# Shaping a minibinder against Helicase IV

Target, Helicase IV from Salmonella enterica I (possibly a single domain): MTLLDESQLDALLDKLSGYAKEDERILVLARYHHLKPASLQKAATRWPKLQIDFMTIHASKGQQADYVILVGLQEGNDGFPAPARESIMESALLPQVKDFPDAEERRLLYVALTRARARVWLLFNKDNPSRFVEALKQLDVPVARKP

Starting minibinder, 85 residues: HKKKKKKKKKKKKAIIKATKAFLRASRKKPLSKKEFKKLFKSFIRKIKKLGLSKKAIKRLKKAGKKIALNPDAEAIVAAIVLLAL

The predicted pose of the binder on its target:
């Protein structure tokens, strides 16, 4: 599993074109559908030997791929984890059962990380990294400059 | 609130340290299935003593067979620990 700057997506797919077998599936995952990387619109032309699918993390439940590329690991409204809305009632109930405000978003991270049979890349915005990136760095998940 | 938060932060830090040591050890060299099971059992005992939830421990034990067959075992362990923290 590797943390990679989001600018390196195309370079990662270039590398996978030389590495992945023709029967191997690449699944690109995002929290929201509109985060689909623009370069995937021309994926059939740019990476004709790769089997690349894009879907939301929710839609990926029950699916598997050989390689998973998780994108959109940034803070903000379109980030992952999504901004939490805190209520007084939820705060009173949640601390006894769940000690973290991002419990649902952590379940989605679990889904994304468990879809791969072979390898996972986690693409993040280096200028606005998700707090999930910091948590993974605390576990010594490797950070690469290049794929 | 402050005492409970400090004790929980210390417990979380210890669980992270133990998880990090396990992931580092599993990454350094290819492990046989037997070597991985021994390393994984030792890890489970350590995080159990540190007070990771029974639900997370059960989930890790259930995943143990799949982890030995999955080349990206790091992702599964990291995901379960982050879910439990």
């Amino acid at each position: 599993m590797t943390l990679l700057d989001e600018s390196q997506l195309d370079a990662l797919l270039d590398k996978l074109s030389g590495y992945a077998k023709e029967d191997e599936r690449i699944l690109v995952l995002a929290r929201y559908h509109h985060l689909k990387p623009a370069s995937l619109q021309k994926a059939a032309t740019r990476w004709p030997k790769l089997q690349i699918d894009f879907m939301t993390i929710h839609a990926s439940k029950g699916q598997q791929a050989d390689y998973v590329i998780l994108v959109g690991l940034q803070e903000g409204n379109d980030g992952f984890p999504a901004p939490a809305r805190e209520s007084i009632m939820e705060s009173a109930l949640l601390p006894q059962v769940k000690d973290f405000p991002d419990a649902e978003e952590r379940r989605l991270l679990y889904v994304a990380l468990t879809r791969a049979r072979a390898r996972v890349w986690l693409l993040f915005n280096k200028d606005n990294p998700s707090r999930f990136v910091e948590a993974l760095k605390q576990l010594d998940v490797p950070v690469a400059r290049k794929p | 609130h402050k005492k409970k938060k400090k004790k929980k932060k210390k417990k979380k830090k210890a669980i992270i340290k133990a998880t990090k040591a396990f992931l580092r050890a599993s990454r350094k060299k290819p492990l046989s299935k037997k070597e991985f099971k021994k390393l994984f059992k030792s890890f489970i005992r350590k995080i159990k003593k540190l007070g990771l939830s029974k639900k997370a421990i059960k989930r890790l034990k259930k995943a143990g067979k799949k982890i030995a067959l999955n080349p990206d075992a790091e992702a599964i362990v990291a995901a379960i620990v982050l879910l439990a923290l």

The site includes a largely nonpolar surface formed by the target's M1, Y110, L113, A135, L136 and L139, with charged residues such as R106, R107 and D140 alongside. Binder helix 4 lies on this surface, while helix 1 meets the target's L139 and D140.

All structures and binding effects here are computed, not measured. Each trial changes the template, meaning the best design so far.

## Trial 1: R27Q

R27, in binder helix 1, hydrogen-bonds to the backbone of target D140. Can glutamine take its place?

Prediction: The variant is expected to be a weaker binder and is dropped. It cannot be placed reliably on the target, but arginine's reach or charge may be what is missing.

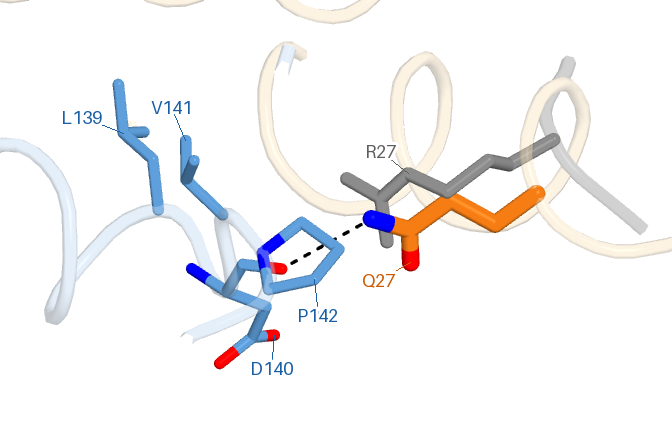
R27Q near target L139 to P142, with the old side chain gray, the new one orange and target residues blue. The close-ups each come from a single predicted structure, whose polar contacts are dashed; a bond that most other predictions lack is treated as absent in the text.

## Trial 2: K20R

K20, in binder helix 1, rests against target L139 and D140 and forms a salt bridge with the latter. What does arginine do here?

Prediction: The change is predicted to be advantageous and joins the template. R20 keeps the packing but trades the salt bridge for a hydrogen bond to the backbone of target Q138. Binder R24 now packs against target D140, while binder R27 pairs with that aspartate and touches target P142. Arginine's broad hydrogen-bonding head may help seat the helix.

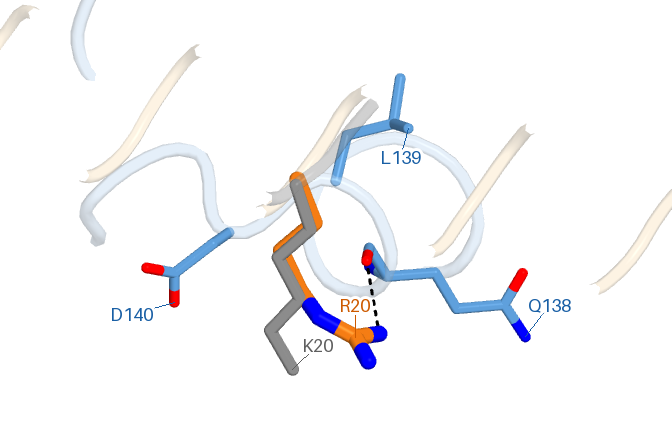
K20R with target Q138, L139 and D140.

## Trial 3: R20H

Binder R20 now engages target Q138, L139 and D140. How does histidine compare?

Prediction: A much weaker binder is expected, so R20 stays. No dependable complex emerges. Histidine, shorter and mostly neutral, probably cannot supply the reach and charge that lysine and arginine share.

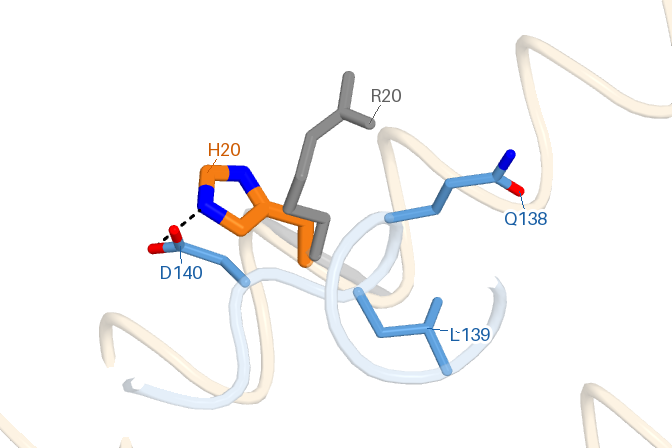
R20H with target Q138, L139 and D140.

## Trial 4: E74L

E74, in binder helix 4, touches target M1 and hydrogen-bonds to its backbone. What follows from leucine?

Prediction: Leucine is predicted to be damaging, and E74 remains. L74 has no lasting target contact, plausibly because a nonpolar side chain cannot replace the hydrogen bond.

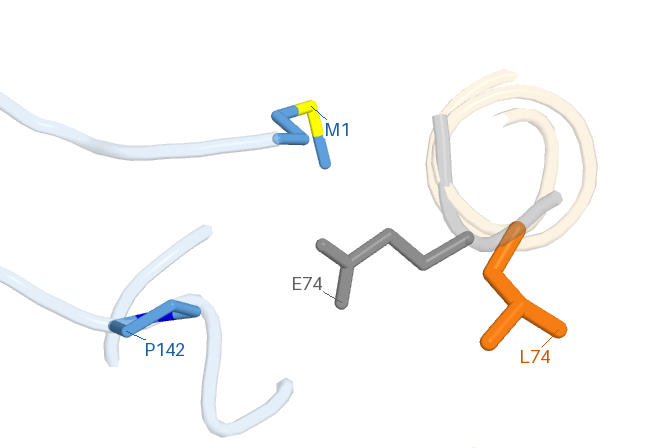
E74L with target M1 and P142.

## Trial 5: I16N

I16, in binder helix 1, lies against target Q138. Does asparagine suit this position?

Prediction: This design is expected to be a weaker binder and is set aside. N16 does hydrogen-bond to target Q138 and touch L139, but the bond may not repay the cost of taking a polar group out of water.

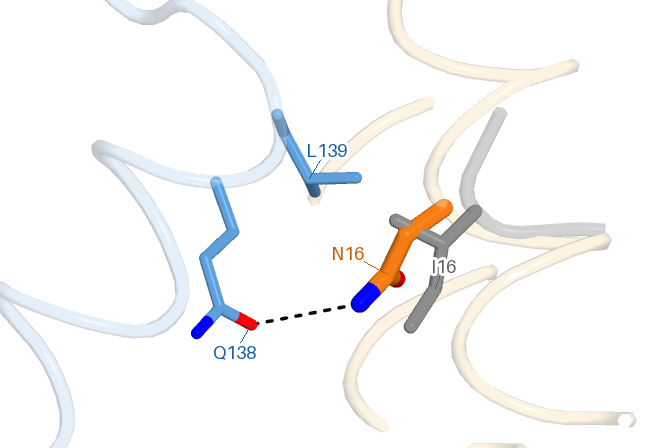
I16N beside target Q138 and L139.

## Trial 6: R27I

Binder R27 bonds to both the backbone and the carboxylate of target D140, and touches P142. How does isoleucine fare?

Prediction: It is predicted to be severely damaging, so R27 stays. The binding arrangement becomes uncertain, perhaps because a short, branched hydrocarbon can make neither polar interaction.

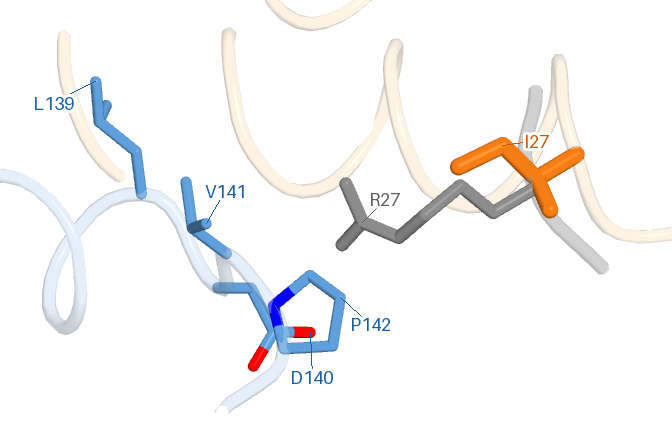
R27I near target L139 to P142.

## Trial 7: P71V

P71, in the binder loop before helix 4, contacts target A118. What happens with valine?

Prediction: The result is expected to be a stronger binder and becomes the template. V71 only grazes target R117 and A118, but the backbone of binder L82 gains a hydrogen bond to target R106. Removing proline's constraint may let helix 4 settle differently.

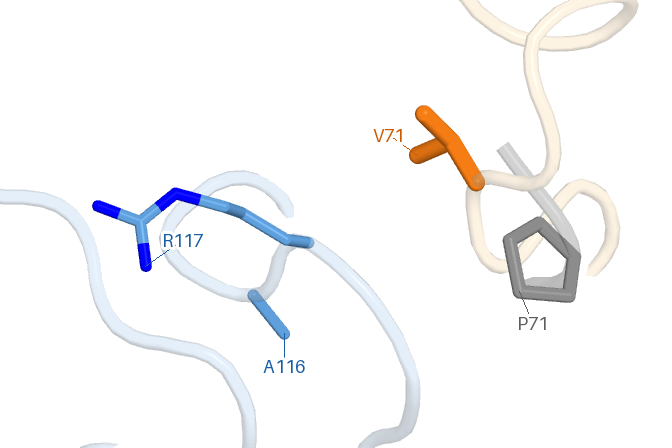
P71V near target A116 and R117, with the old binder overlaid on the new pose.

## Trial 8: L23F

L23, in binder helix 1, just brushes target L139. What is the effect of phenylalanine?

Prediction: Phenylalanine is predicted to be advantageous and is carried forward. F23 packs against target L139, although binder E74 loses its contacts with target M1. The larger ring probably buries enough nonpolar surface to outweigh that loss.

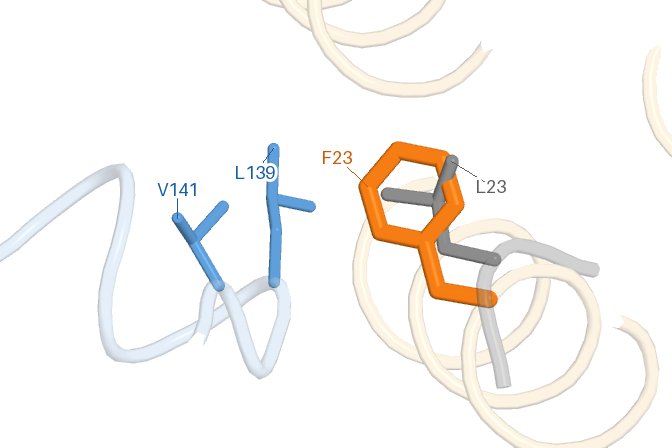
L23F with target L139 and V141.

## Trial 9: L83P

L83, in binder helix 4, sits against target R106, R107 and Y110. How does the design respond to proline?

Prediction: A far weaker binder is expected, and L83 is kept. P83 makes only glancing contact with target R106, though binder R20 gains packing against target Q138. Proline removes much of the contact surface and may also distort the helix.

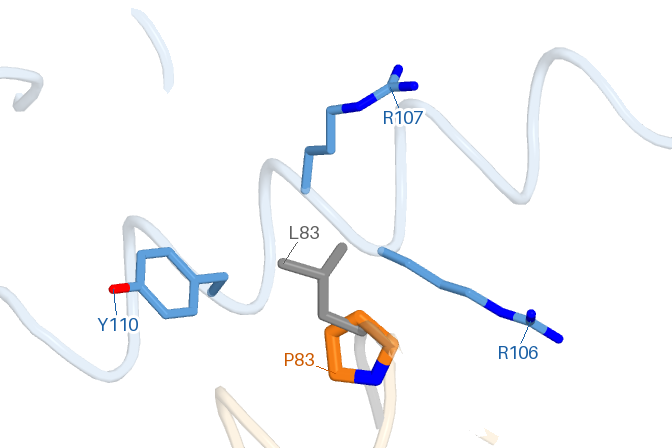
L83P with target R106, R107 and Y110.

## Trial 10: R27E

Binder R27 still holds target D140 through a salt bridge and a hydrogen bond to its backbone. What does reversing the charge do?

Prediction: The reversal is predicted to be damaging and is discarded. E27 finds no stable partner, and binder R24 stops packing against target D140. Repulsion may contribute, but the glutamine and isoleucine results suggest that losing arginine is itself costly.

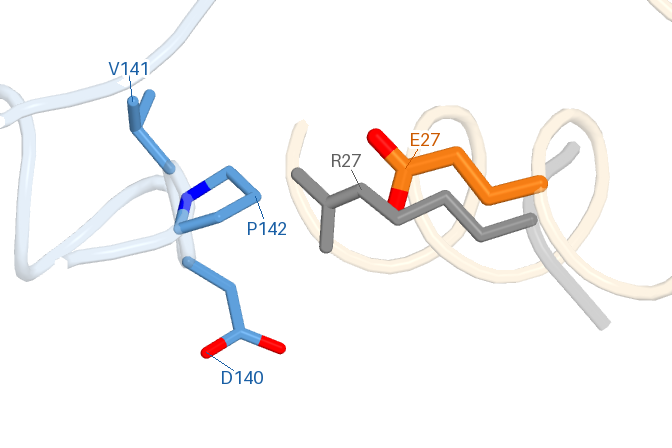
R27E with target D140, V141 and P142.

## Trial 11: A79D

A79, in binder helix 4, nestles against target Y110 and L113. What comes of aspartate here?

Prediction: The variant is expected to be a much weaker binder, leaving the template unchanged. Its placement is unresolved, but pushing a larger, charged group into a close nonpolar contact is a likely cause.

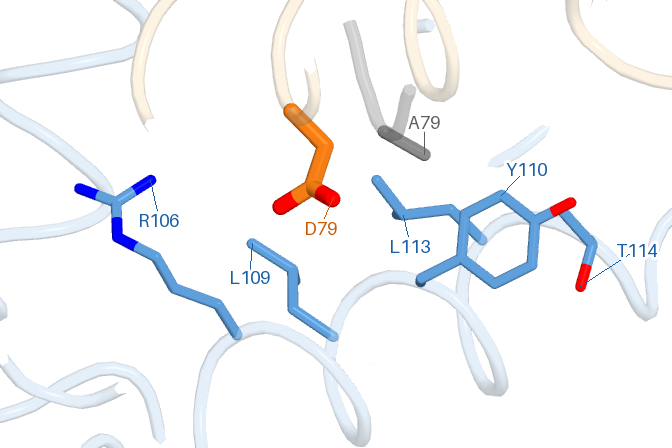
A79D with target R106, L109, Y110, L113 and T114.

## Trial 12: A79G

What if binder A79, still against target Y110 and L113, becomes glycine?

Prediction: Glycine is predicted to be advantageous and enters the template. G79 touches those residues only lightly, while binder L85 gains contact with target F100. Although glycine usually destabilizes helices, removing the methyl group may allow a better fit here.

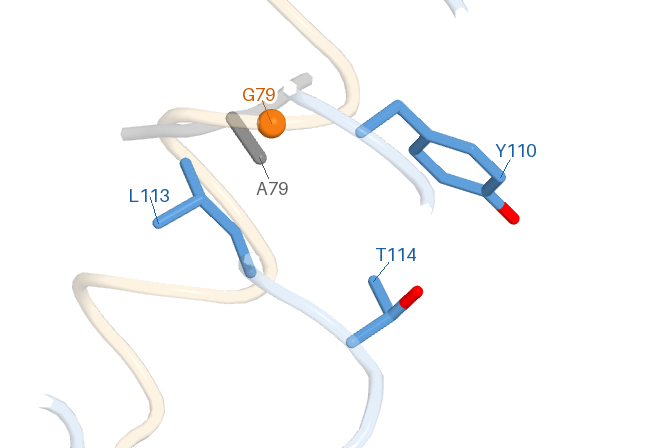
A79G with target Y110, L113 and T114.

## Trial 13: A84R

A84, at the end of binder helix 4, skims target R106. How does arginine perform?

Prediction: A weaker binder is expected, so A84 stays. R84 makes no persistent target contact. Binder R27 gains contact with target P142, but binder L83 loses its backbone hydrogen bond to target R106, and binder L85 leaves target F100. The longer side chain may unsettle the binder's tail.

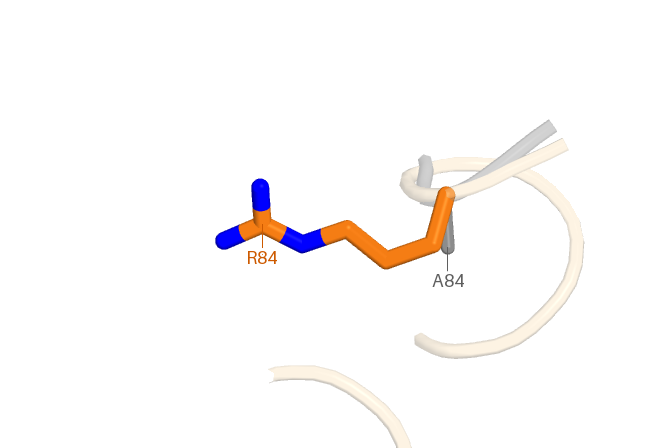
A84R, with no target residue near enough to draw.

## Trial 14: K8R

K8, early in binder helix 1, has no regular contact with the target. Does arginine make a difference?

Prediction: The change is predicted to be tolerated, with no clear gain, and is not kept. R8 likewise finds no partner, probably because it lies outside the interface.

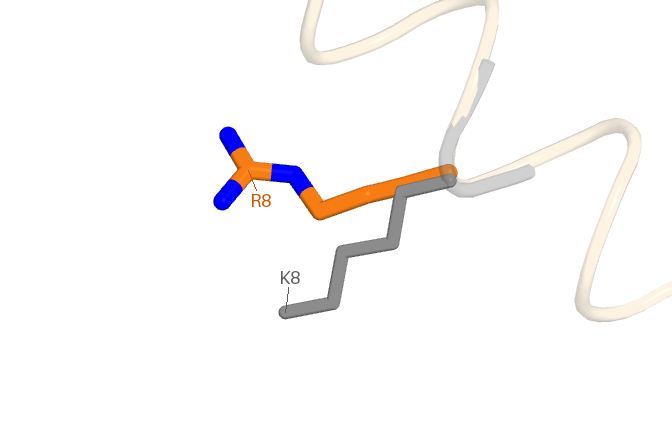
K8R, with no target residue in drawing range.

## Trial 15: N70G

N70, in the binder loop before helix 4, lightly touches target R117 and A118. What does glycine bring?

Prediction: Binding is expected to be about the same, and the template retains N70. G70 has no steady contact, suggesting that those light touches contribute little.

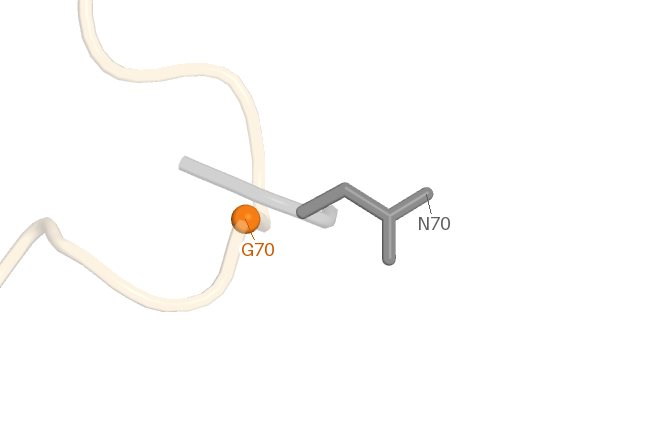
N70G, with no target residue close enough to show.

## Trial 16: K66Y

K66, in binder helix 3, makes no sustained target contact. What does tyrosine do there?

Prediction: Tyrosine is predicted to be tolerated but leaves the design about level, so K66 remains. The ring also fails to engage the target, presumably lying too far away.

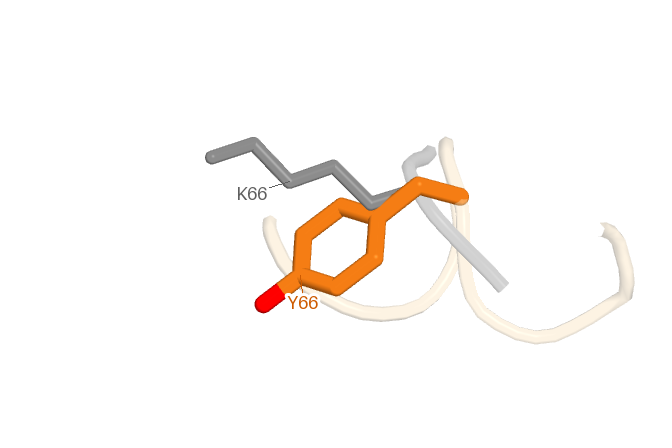
K66Y, with no target residue near enough to appear.

## Trial 17: A84Q

Binder A84 has only marginal contact with target R106. How does uncharged glutamine fare?

Prediction: It is predicted to be damaging and is left out. Q84 has no stable target partner. Binder V71 gains a backbone hydrogen bond with target R117, and binder A75 meets target L113, but the tail loses the same contacts as with A84R. This suggests that size matters more than charge here.

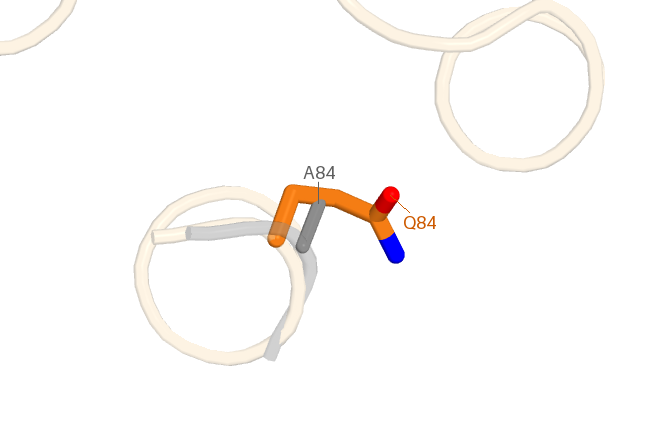
A84Q, with no target residue in drawing range.

## Trial 18: A78L

A78, in binder helix 4, is in faint contact with target M1, L113, L136 and L139. What is the effect of leucine?

Prediction: The design is expected to be a far weaker binder, and A78 is retained. No reliable bound arrangement is found. Leucine matches the nonpolar surroundings, so the likely problem is lack of room.

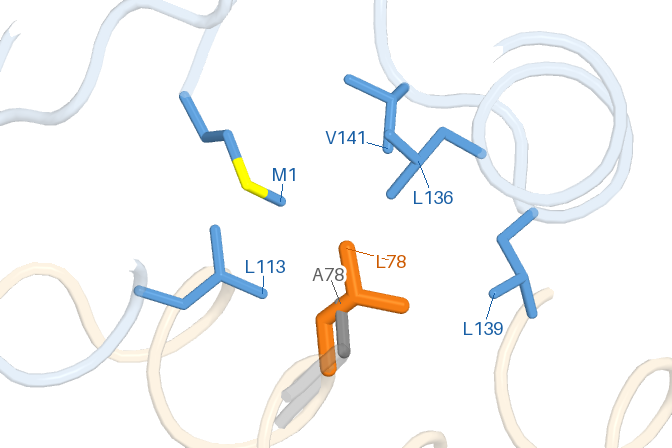
A78L with target M1, L113, L136, L139 and V141.

## K20R+L23F+P71V+A79G

The best design carries these four changes and is expected to be a far stronger binder than the start, with a confidently modelled interface.

Final sequence: HKKKKKKKKKKKKAIIKATRAFFRASRKKPLSKKEFKKLFKSFIRKIKKLGLSKKAIKRLKKAGKKIALNVDAEAIVAGIVLLAL

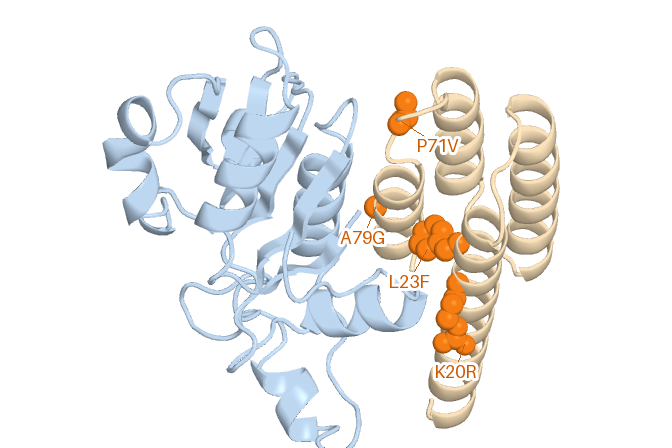
The final complex, with the target pale blue, the binder pale orange and side chains that differ from the start as orange spheres.

## What this target wants

On binder helix 1, the predictions favor nonpolar packing around target L139, supplied by I16, T19 and the large ring of F23. They also favor long, positive side chains near target D140. Binder R24 and R27 form salt bridges with it, while binder R20 reaches the backbone of target Q138. Asparagine at 16, histidine at 20 and every replacement tried at 27 are disfavored.

On binder helix 4, the predictions favor very small residues where the helix lies closest: alanine at 78 and glycine at 79. Larger nonpolar residues follow, with binder I80 and L83 on target Y110, binder L82 on target A135, L136 and L139, and the terminal L85 on target F100. The changes to avoid are bulk at 78, aspartate at 79, proline at 83, long side chains at 84 and leucine at 74.

In the preceding binder loop, valine is favored over proline at 71, and D72, which no trial alters, hydrogen-bonds to the target backbone at M1, A118 and V120. The changes tried at binder positions 8, 66 and 70 are predicted to matter little.